# Refining a nanobody against a recombinase

The target was a recombinase, possibly a single domain of the protein. Its site combined a loop rich in cysteine and hydrophobic residues with helices and a connecting turn near the C-terminus.

Target sequence: MKRSPLKSRRDKPRRKAPERVQHNRTKPKAGAPPTARERQHIAEVGAMPCLVCGRPSTVHHVTASRHGGRITRTHKRVVPLCPVHHQIQHGPRESVEALNHGGFFDEYGIDLLAVADRLWAAFEARG

Starting nanobody: DVQLVESGGGLVQPGGSLRLSCAASESRDTSPSGAWYRQGPGEQRELVAVIMPTEYPQYADSVKGRFTISRDNAKNMVYLLMSNLRPEDTAVYYCNRYRPFPWGQGTQVTVSS

The predicted pose of the binder on its target:
């Protein structure tokens, strides 16, 4: 990959290959792909009904506690939420994206991190 | 427009039991999830129990082992069975079934000797 220039305008010479790759690698990843077991877990969670309304779900990766602290994104911490309760931000604030995890708990009494951890534990117990 | 009606409260002695009920006016508009909250005089409303379609119920630590939330989908009911009641369980109890519902009137539970 190309290197970034070591010096700015001291006119070095020609070699201005930027070190963009190393800087990109220091950013938080968008997410590593799931392992085979993680894919199975995600598929099973996505087939579950929405935790709030029971309608067909998408899969939400839980990245915060109900108290606001950031949680590392993993493919193990997933919960089933329909689009209304997962992602929709227009209209009444009903989704975790609109409410954040604390607001979601205040509205529904559902601790999404706790649910995610229990769903993973149940999956592991089955082998 | 779903209306939620709590019932089943009353005066009981410590150690007693009550079953609270939460009725909804229309079955097709209610979530399979349900929750019970309570509020004592001068206190904030606090979560007591929640039941979800695909998960085990969750309980506040103060009631775990004593209270049981359940539902009857055929009757569109959510219940809270309260056992081994203590004076600190005295509160108005409210149910919630699906956001955004207005809070109902609640049902008073008083545990007193």
């Amino acid at each position: 990959m190309k290197r970034s220039p070591l010096k700015s305008r001291r006119d070095k010479p020609r070699r201005k290959a930027p070190e963009r790759v190393q800087h990109n690698r220091t950013k938080p990843k968008a997410g590593a792909p799931p392992t085979a077991r993680e894919r199975q877990h995600i598929a099973e969670v996505g087939a579950m009904p929405c935790l709030v309304c029971g309608r067909p779900s998408t899969v939400h990766h839980v990245t915060a506690s109900r108290h606001g602290g950031r949680i590392t994104r993993t493919h193990k911490r997933v919960v089933p939420l329909c689009p209304v309760h997962h992602q929709i931000q227009h209209g009444p604030r009903e989704s975790v994206e609109a409410l954040n995890h604390g607001g979601f708990f205040d509205e529904y009494g559902i601790d999404l991190l706790a649910v995610a951890d229990r769903l993973w534990a149940a999956f592991e117990a089955r082998g | 427009d779903v209306q939620l009606v709590e019932s089943g409260g009353g005066l009981v002695q410590p150690g007693g039991s009550l079953r609270l009920s939460c009725a909804a006016s229309e079955s097709r508009d209610t979530s399979p999830s349900g929750a019970w909250y309570r509020q004592g005089p001068g206190e904030q409303r606090e979560l007591v129990a929640v039941i979800m379609p695909t998960e085990y119920p969750q309980y506040a630590d103060s009631v775990k082992g004593r209270f049981t939330i359940s539902r009857d989908n055929a009757k569109n009911m959510v219940y809270l069975l309260m056992s081994n009641l203590r004076p600190e369980d005295t509160a108005v109890y409210y149910c919630n079934r699906y956001r955004p519902f207005p809070w109902g009137q609640g049902t008073q539970v008083t545990v007193s000797s």

Residues are numbered sequentially along each chain, without an antibody numbering scheme. Nothing here was measured: every structure and outcome is a prediction. Each mutant was built from, and compared with, the best design so far, called the template.

## 1. Binder positions 32, 33 and 58

Isoleucine in place of Pro32, tyrosine in place of Ser33 and isoleucine in place of Gln58 left the nanobody a far weaker predicted binder. In CDR1, Ser33 had hydrogen-bonded to the backbone of target Leu51 and Val52, while Pro32 grazed the same loop. Gln58, in CDR2, had lightly touched the stretch around target Asp111. The mutant could not be placed reliably, and no single replacement could be blamed.

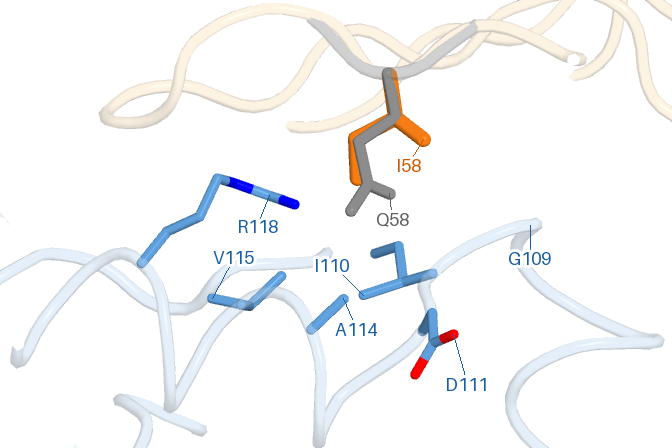
Isoleucine (orange) in place of Gln58 (gray), overlaid on the template's pose, with target residues including Ile110 and Asp111 in blue. The close-ups each come from a single predicted structure, whose polar contacts are dashed; only those that persist from model to model count as bonds in the text.

## 2. Binder positions 52 and 98

When isoleucine in place of Met52 and arginine in place of Tyr98 were introduced, the modelled complex was much weaker. Met52, in CDR2, had rested against target Leu51, Ile110 and Val115, and Tyr98, in CDR3, against target Val52 and Cys53. Both nonpolar contacts were disturbed at once, and no dependable pose emerged.

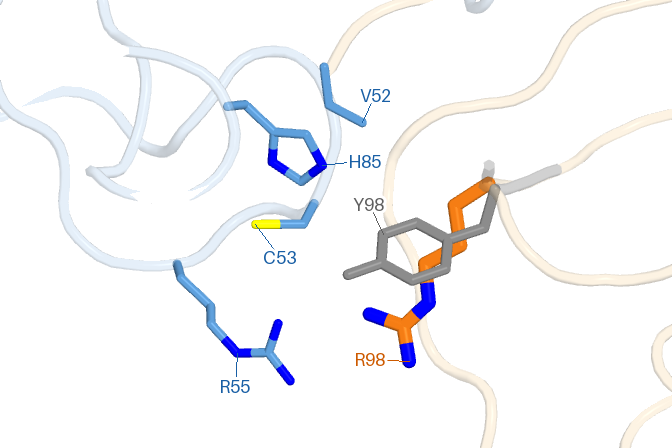
Arginine in place of Tyr98, with target Val52, Cys53, Arg55 and His85.

## 3. Binder position 53

Introducing methionine in place of Pro53 brought a steep decline in predicted binding. This CDR2 proline had lain against target Leu51. The mutant's placement was uncertain, but a long side chain may have been hard to accommodate so near the target loop.

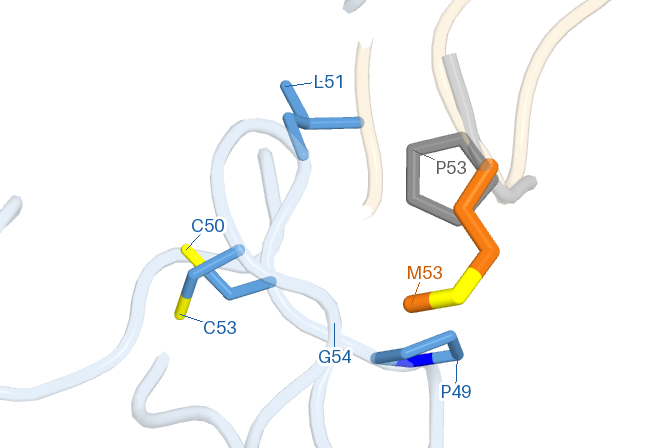
Methionine in place of Pro53, overlaid on the template's pose beside target Pro49, Leu51 and Gly54.

## 4. Binder positions 50 and 99

Threonine in place of Val50, with leucine in place of Arg99, strongly disfavored predicted binding. Val50, in CDR2, had sat against target Gly109, whereas Arg99, in CDR3, had no consistent partner. Threonine resembles valine in shape but is more polar. Without a trustworthy pose, the contacts could not explain the result.

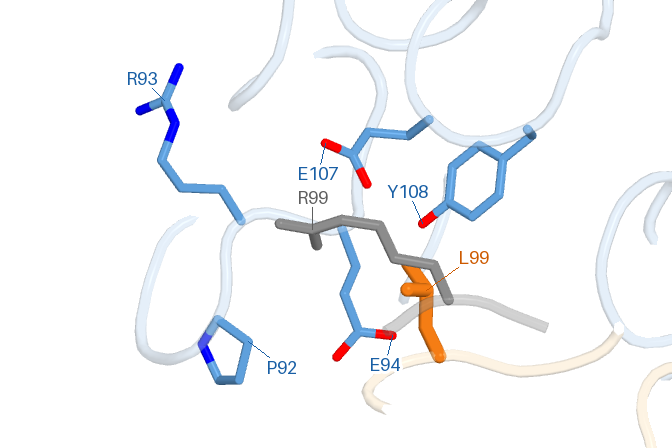
Leucine in place of Arg99, overlaid on the template's pose with target Arg93, Glu94, Glu107 and Tyr108.

## 5. Binder positions 32 and 56

With alanine in place of Pro32 and methionine in place of Tyr56, computed affinity improved greatly over the template. Ala32 settled against target Cys53, which the proline had only brushed. In CDR2, Tyr56 had made no lasting contact, but Met56 lay along Val115, Arg118 and Leu119 of a target helix. Flexible methionine plausibly suited this largely nonpolar surface, although the two contributions were not separated. This mutant became the template.

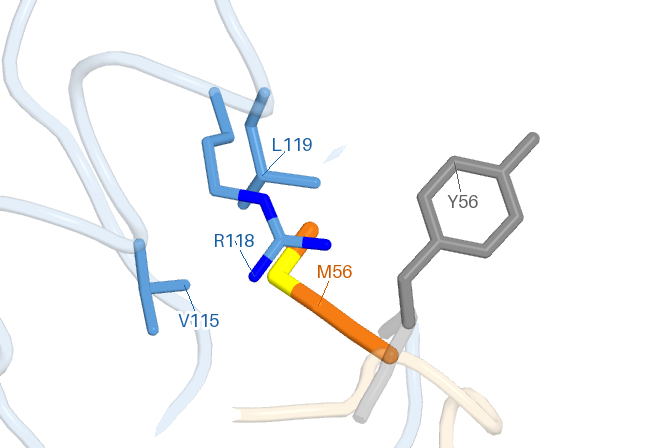
Methionine in place of Tyr56, with target Val115, Arg118 and Leu119.

## 6. Binder position 52

The predicted outcome for isoleucine in place of Met52 alone was a large loss. The methionine had bridged target Leu51 in the loop and Ile110 and Val115 across the site, and the mutant found no convincing pose. Isoleucine is also hydrophobic, but shorter and branched near the backbone, so reach and shape probably mattered.

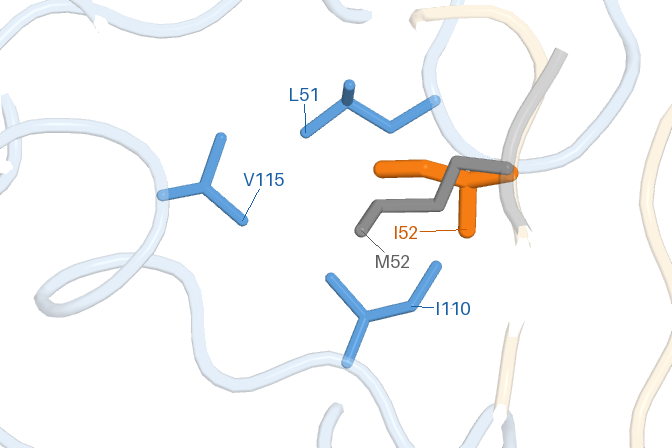
Isoleucine in place of Met52, overlaid on the template's pose with target Leu51, Ile110 and Val115.

## 7. Binder position 58

Leucine in place of Gln58 made the nanobody a much poorer predicted binder. In this template, the glutamine had leaned on target Ile110 and Asp111 and hydrogen-bonded to the Asp111 backbone. Leucine's side chain cannot make that bond, a likely reason for the drop, though the mutant's pose was too uncertain to check.

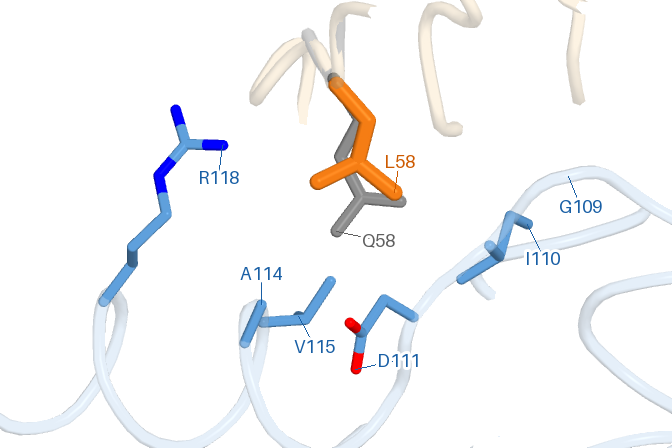
Leucine in place of Gln58, overlaid on the template's pose near target Ile110 and Asp111.

## 8. Binder positions 53 and 57

With isoleucine in place of Pro53 and threonine in place of Pro57, the predicted complex was far weaker. Pro53 had nestled among target Pro49, Leu51 and Gly54, and the backbone of Pro57 had hydrogen-bonded to target Arg118. No reliable pose was found. Bulk at position 53 was a suspect again, but the second CDR2 replacement prevented a firm attribution.

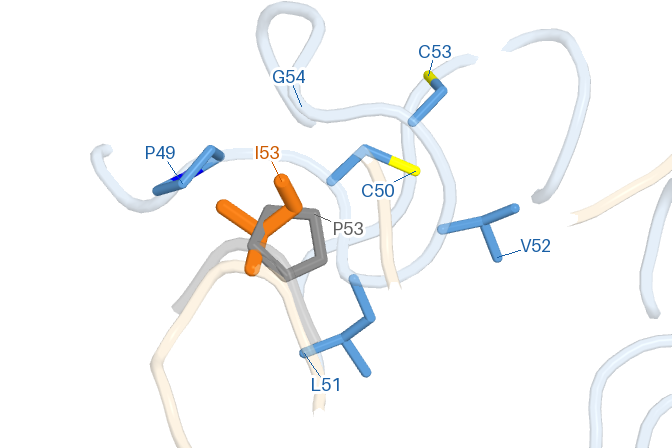
Isoleucine in place of Pro53, beside the target loop from Pro49 to Gly54.

## 9. Binder position 50

Introducing tryptophan in place of Val50 produced a sharp fall in expected binding. The valine had faced target Gly109, where the absence of a side chain lets a partner approach the backbone closely. The large indole ring probably lacked room, and the mutant had no credible placement.

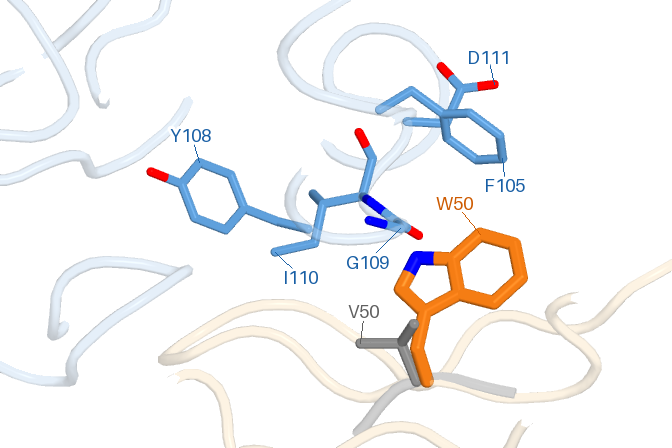
Tryptophan in place of Val50, overlaid on the template's pose with target Phe105, Tyr108, Gly109 and Ile110.

## 10. Binder position 53

Serine in place of Pro53 had an essentially neutral influence on predicted binding. Proline's nonpolar contacts gave way to hydrogen bonds with the backbone of target Cys50 and Leu51, including one from the serine's backbone. Elsewhere, binder Asp29 gained a salt bridge with target Arg55. A small polar residue apparently fitted as well as proline, and the template was retained.

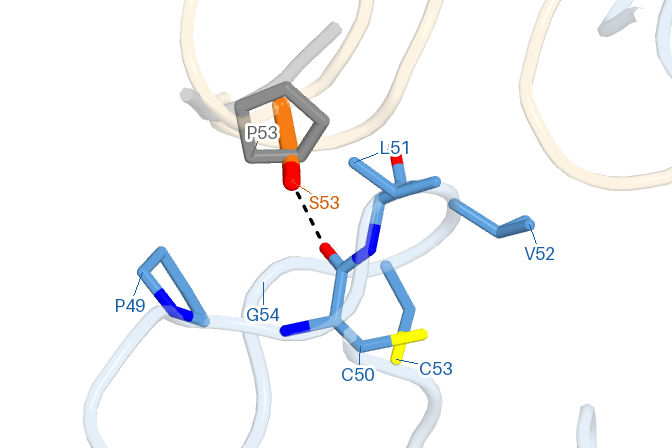
Serine in place of Pro53, beside the target loop containing Cys50 and Leu51.

## 11. Binder positions 31 and 98

With asparagine in place of Ser31 and arginine in place of Tyr98, computed affinity was on par with the template. In CDR1, either residue at position 31 only skimmed target Cys53 and Gly54. Tyr98 had contacted target Val52, Cys53 and His85, hydrogen-bonding to the histidine, while Arg98 found no stable partner. The tyrosine's contacts thus seemed dispensable, but the template stayed unchanged.

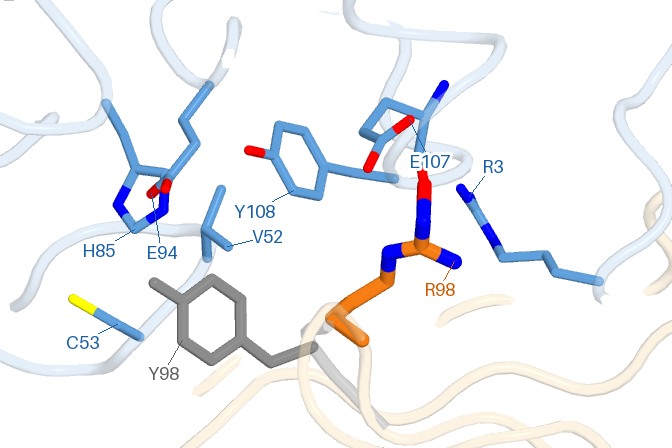
Arginine in place of Tyr98, with target residues including Val52, Cys53, His85 and Glu107.

## 12. Binder position 33

The predicted outcome for alanine in place of Ser33 was a gain. Alanine kept the backbone-to-backbone hydrogen bond and side-chain contact with target Val52, giving up serine's hydroxyl bond to that residue's backbone. Binder Tyr98 also lost touch with target Cys53. A methyl group may have suited the valine better than a hydroxyl that is costly to strip of water. This mutant became the template.

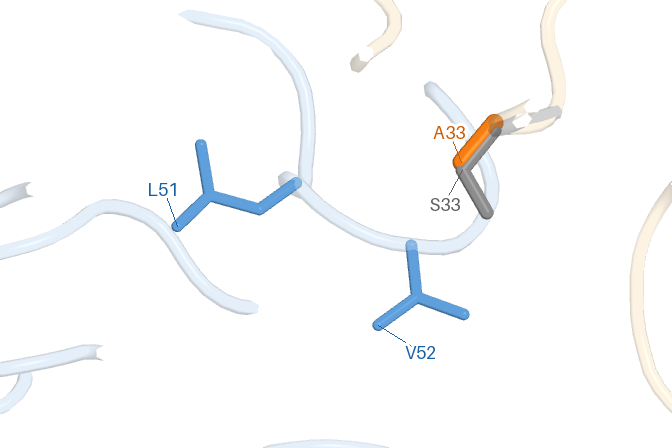
Alanine in place of Ser33, with target Leu51 and Val52.

## 13. Binder positions 57, 98 and 100

Threonine in place of Pro57, arginine in place of Tyr98 and serine in place of Pro100 made the nanobody a stronger predicted binder. Thr57 preserved the backbone hydrogen bond to target Arg118. Where Tyr98 had touched target Val52 and Tyr108, Arg98 lay against Glu107 and Tyr108, forming a salt bridge with the glutamate. Pro100 had lacked a steady partner, but Ser100 hydrogen-bonded to target Glu107 through both backbone and side chain.

Binder Arg99 joined in, contacting target Asp106 and bonding backbone to backbone with Glu107, while binder Pro53 traded target Pro49 for Val52. Arginine at position 98 had not formed this salt bridge in mutant 11, so the CDR3 residues may have worked together. All three replacements entered the template.

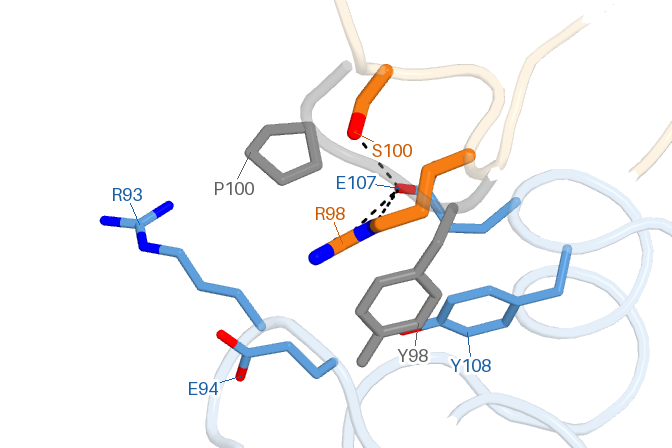
Arginine in place of Tyr98 and serine in place of Pro100, with the old binder overlaid on the new pose near target Glu107 and Tyr108.

## 14. Binder positions 31 and 100

When valine in place of Ser31 and glycine in place of Ser100 were introduced, the modelled complex was weaker. Position 31 remained at the fringe of target Cys53 and Gly54, but Gly100 lost both of serine's hydrogen bonds to target Glu107. Binder Pro53 regained target Pro49, and binder Thr54 left target Met48. The missing bonds were the likeliest cause, though not an isolated one.

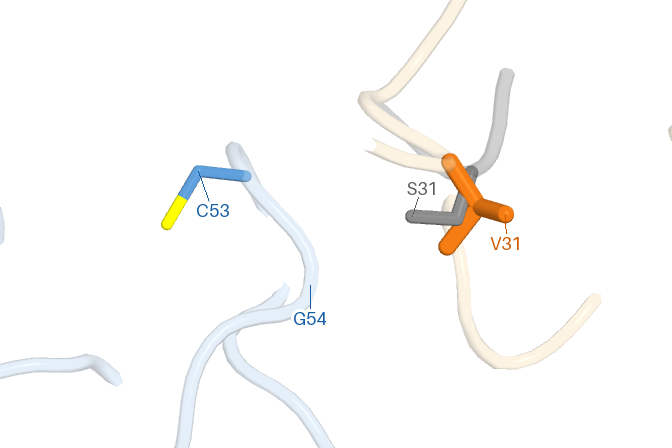
Valine in place of Ser31, with target Cys53 and Gly54.

## 15. Binder positions 52, 53 and 54

Introducing isoleucine in place of Met52, methionine in place of Pro53 and asparagine in place of Thr54 gave a large decline in predicted binding. Ile52 no longer reached target Val115, and Met53 kept target Leu51 but lost Val52 and Gly54. Asn54 abandoned threonine's contacts with target Met48 and Pro49, and binder Ala33 switched from resting on target Val52 to Ile110. The first two replacements had each been damaging alone, so asparagine's share was unknown.

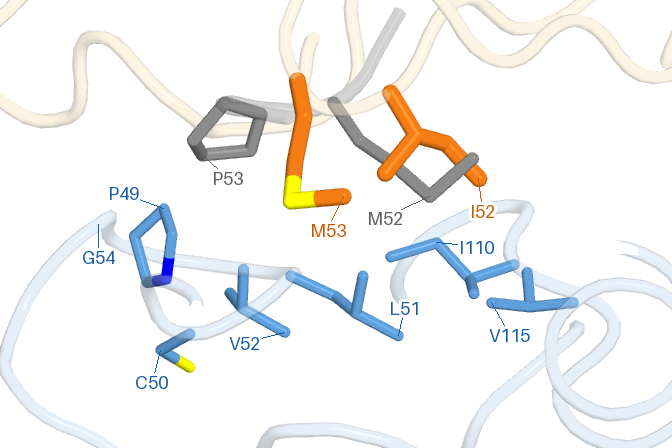
Methionine in place of Pro53 and isoleucine in place of Met52, with target Leu51, Val52, Ile110 and Val115.

## 16. Binder positions 31, 53 and 99

Tryptophan in place of Ser31, isoleucine in place of Pro53 and valine in place of Arg99 heavily disfavored modelled binding. Trp31 lost serine's faint contact with the target loop. Ile53 gained a backbone bond to target Leu51 and exchanged Val52 for Cys53. Val99 held on to target Glu107 but not Asp106, and binder Thr54 lost target Met48. These modest shifts did not readily explain so large a drop.

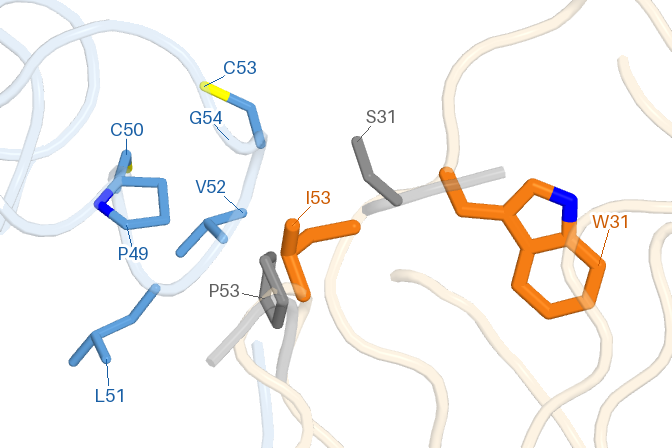
Isoleucine in place of Pro53 and tryptophan in place of Ser31, beside the target loop from Pro49 to Gly54.

## 17. Binder positions 50, 53 and 98

With asparagine in place of Val50, valine in place of Pro53 and tyrosine in place of Arg98, computed affinity fell far below the template's. Asn50 hydrogen-bonded to the backbone of target Gly109, which valine had merely grazed, and Val53 bonded to the target Leu51 backbone. However, Tyr98 returned to target Val52 and forfeited the Glu107 salt bridge. The pose shifted, separating binder Ala33 from target Val52 and binder Arg99 from target Asp106. The new bonds apparently could not offset these losses.

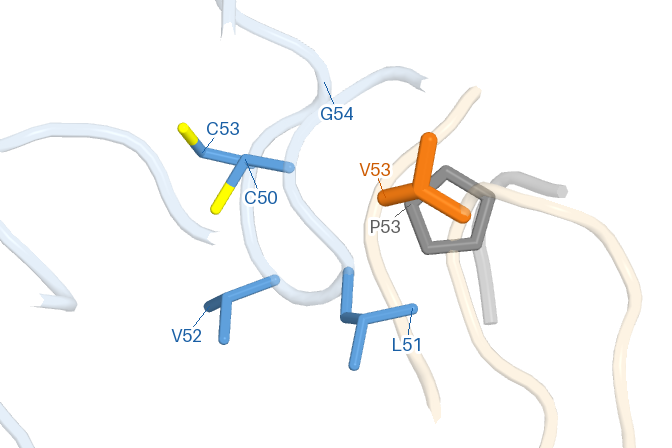
Valine in place of Pro53, with the old binder overlaid on the new pose beside target Cys50 to Gly54.

## The best design and what the target wants

Mutant 13 was the best design, carrying Ala32, Ala33, Met56, Thr57, Arg98 and Ser100. It was predicted to bind far better than the starting nanobody, with a confidently modelled interface.

Final nanobody: DVQLVESGGGLVQPGGSLRLSCAASESRDTSAAGAWYRQGPGEQRELVAVIMPTEMTQYADSVKGRFTISRDNAKNMVYLLMSNLRPEDTAVYYCNRRRSFPWGQGTQVTVSS

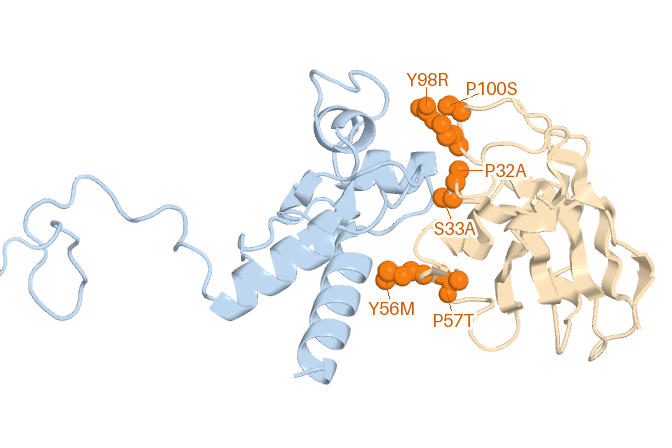
The final complex, with the target in pale blue, the binder in pale orange and side chains that differ from the start as orange spheres.

The predictions favored a hydrophobic center built on CDR2. Binder Met52 spanned target Leu51, Ile110 and Val115, while Met56 covered the helix at target Val115, Arg118 and Leu119. Binder Thr54 contacted target Met48 and Pro49, and framework Leu47, never varied, rested on target Phe105 and Gly109. Beside the target's cysteine-rich loop, small side chains fared best: alanine at binder position 33, and proline or serine at 53.

Around this center, the models favored well-placed polar groups. Binder Gln58 bonded to the target Asp111 backbone, and the backbone at binder position 57 to target Arg118. In CDR3, Arg98, the Arg99 backbone and Ser100 converged on target Glu107.

The predictions argued against isoleucine at binder position 52, leucine at 58, tryptophan at 50 and methionine at 53. Every mutant with a branched residue at 53 or a polar one at 50 also fared poorly, though always alongside other replacements.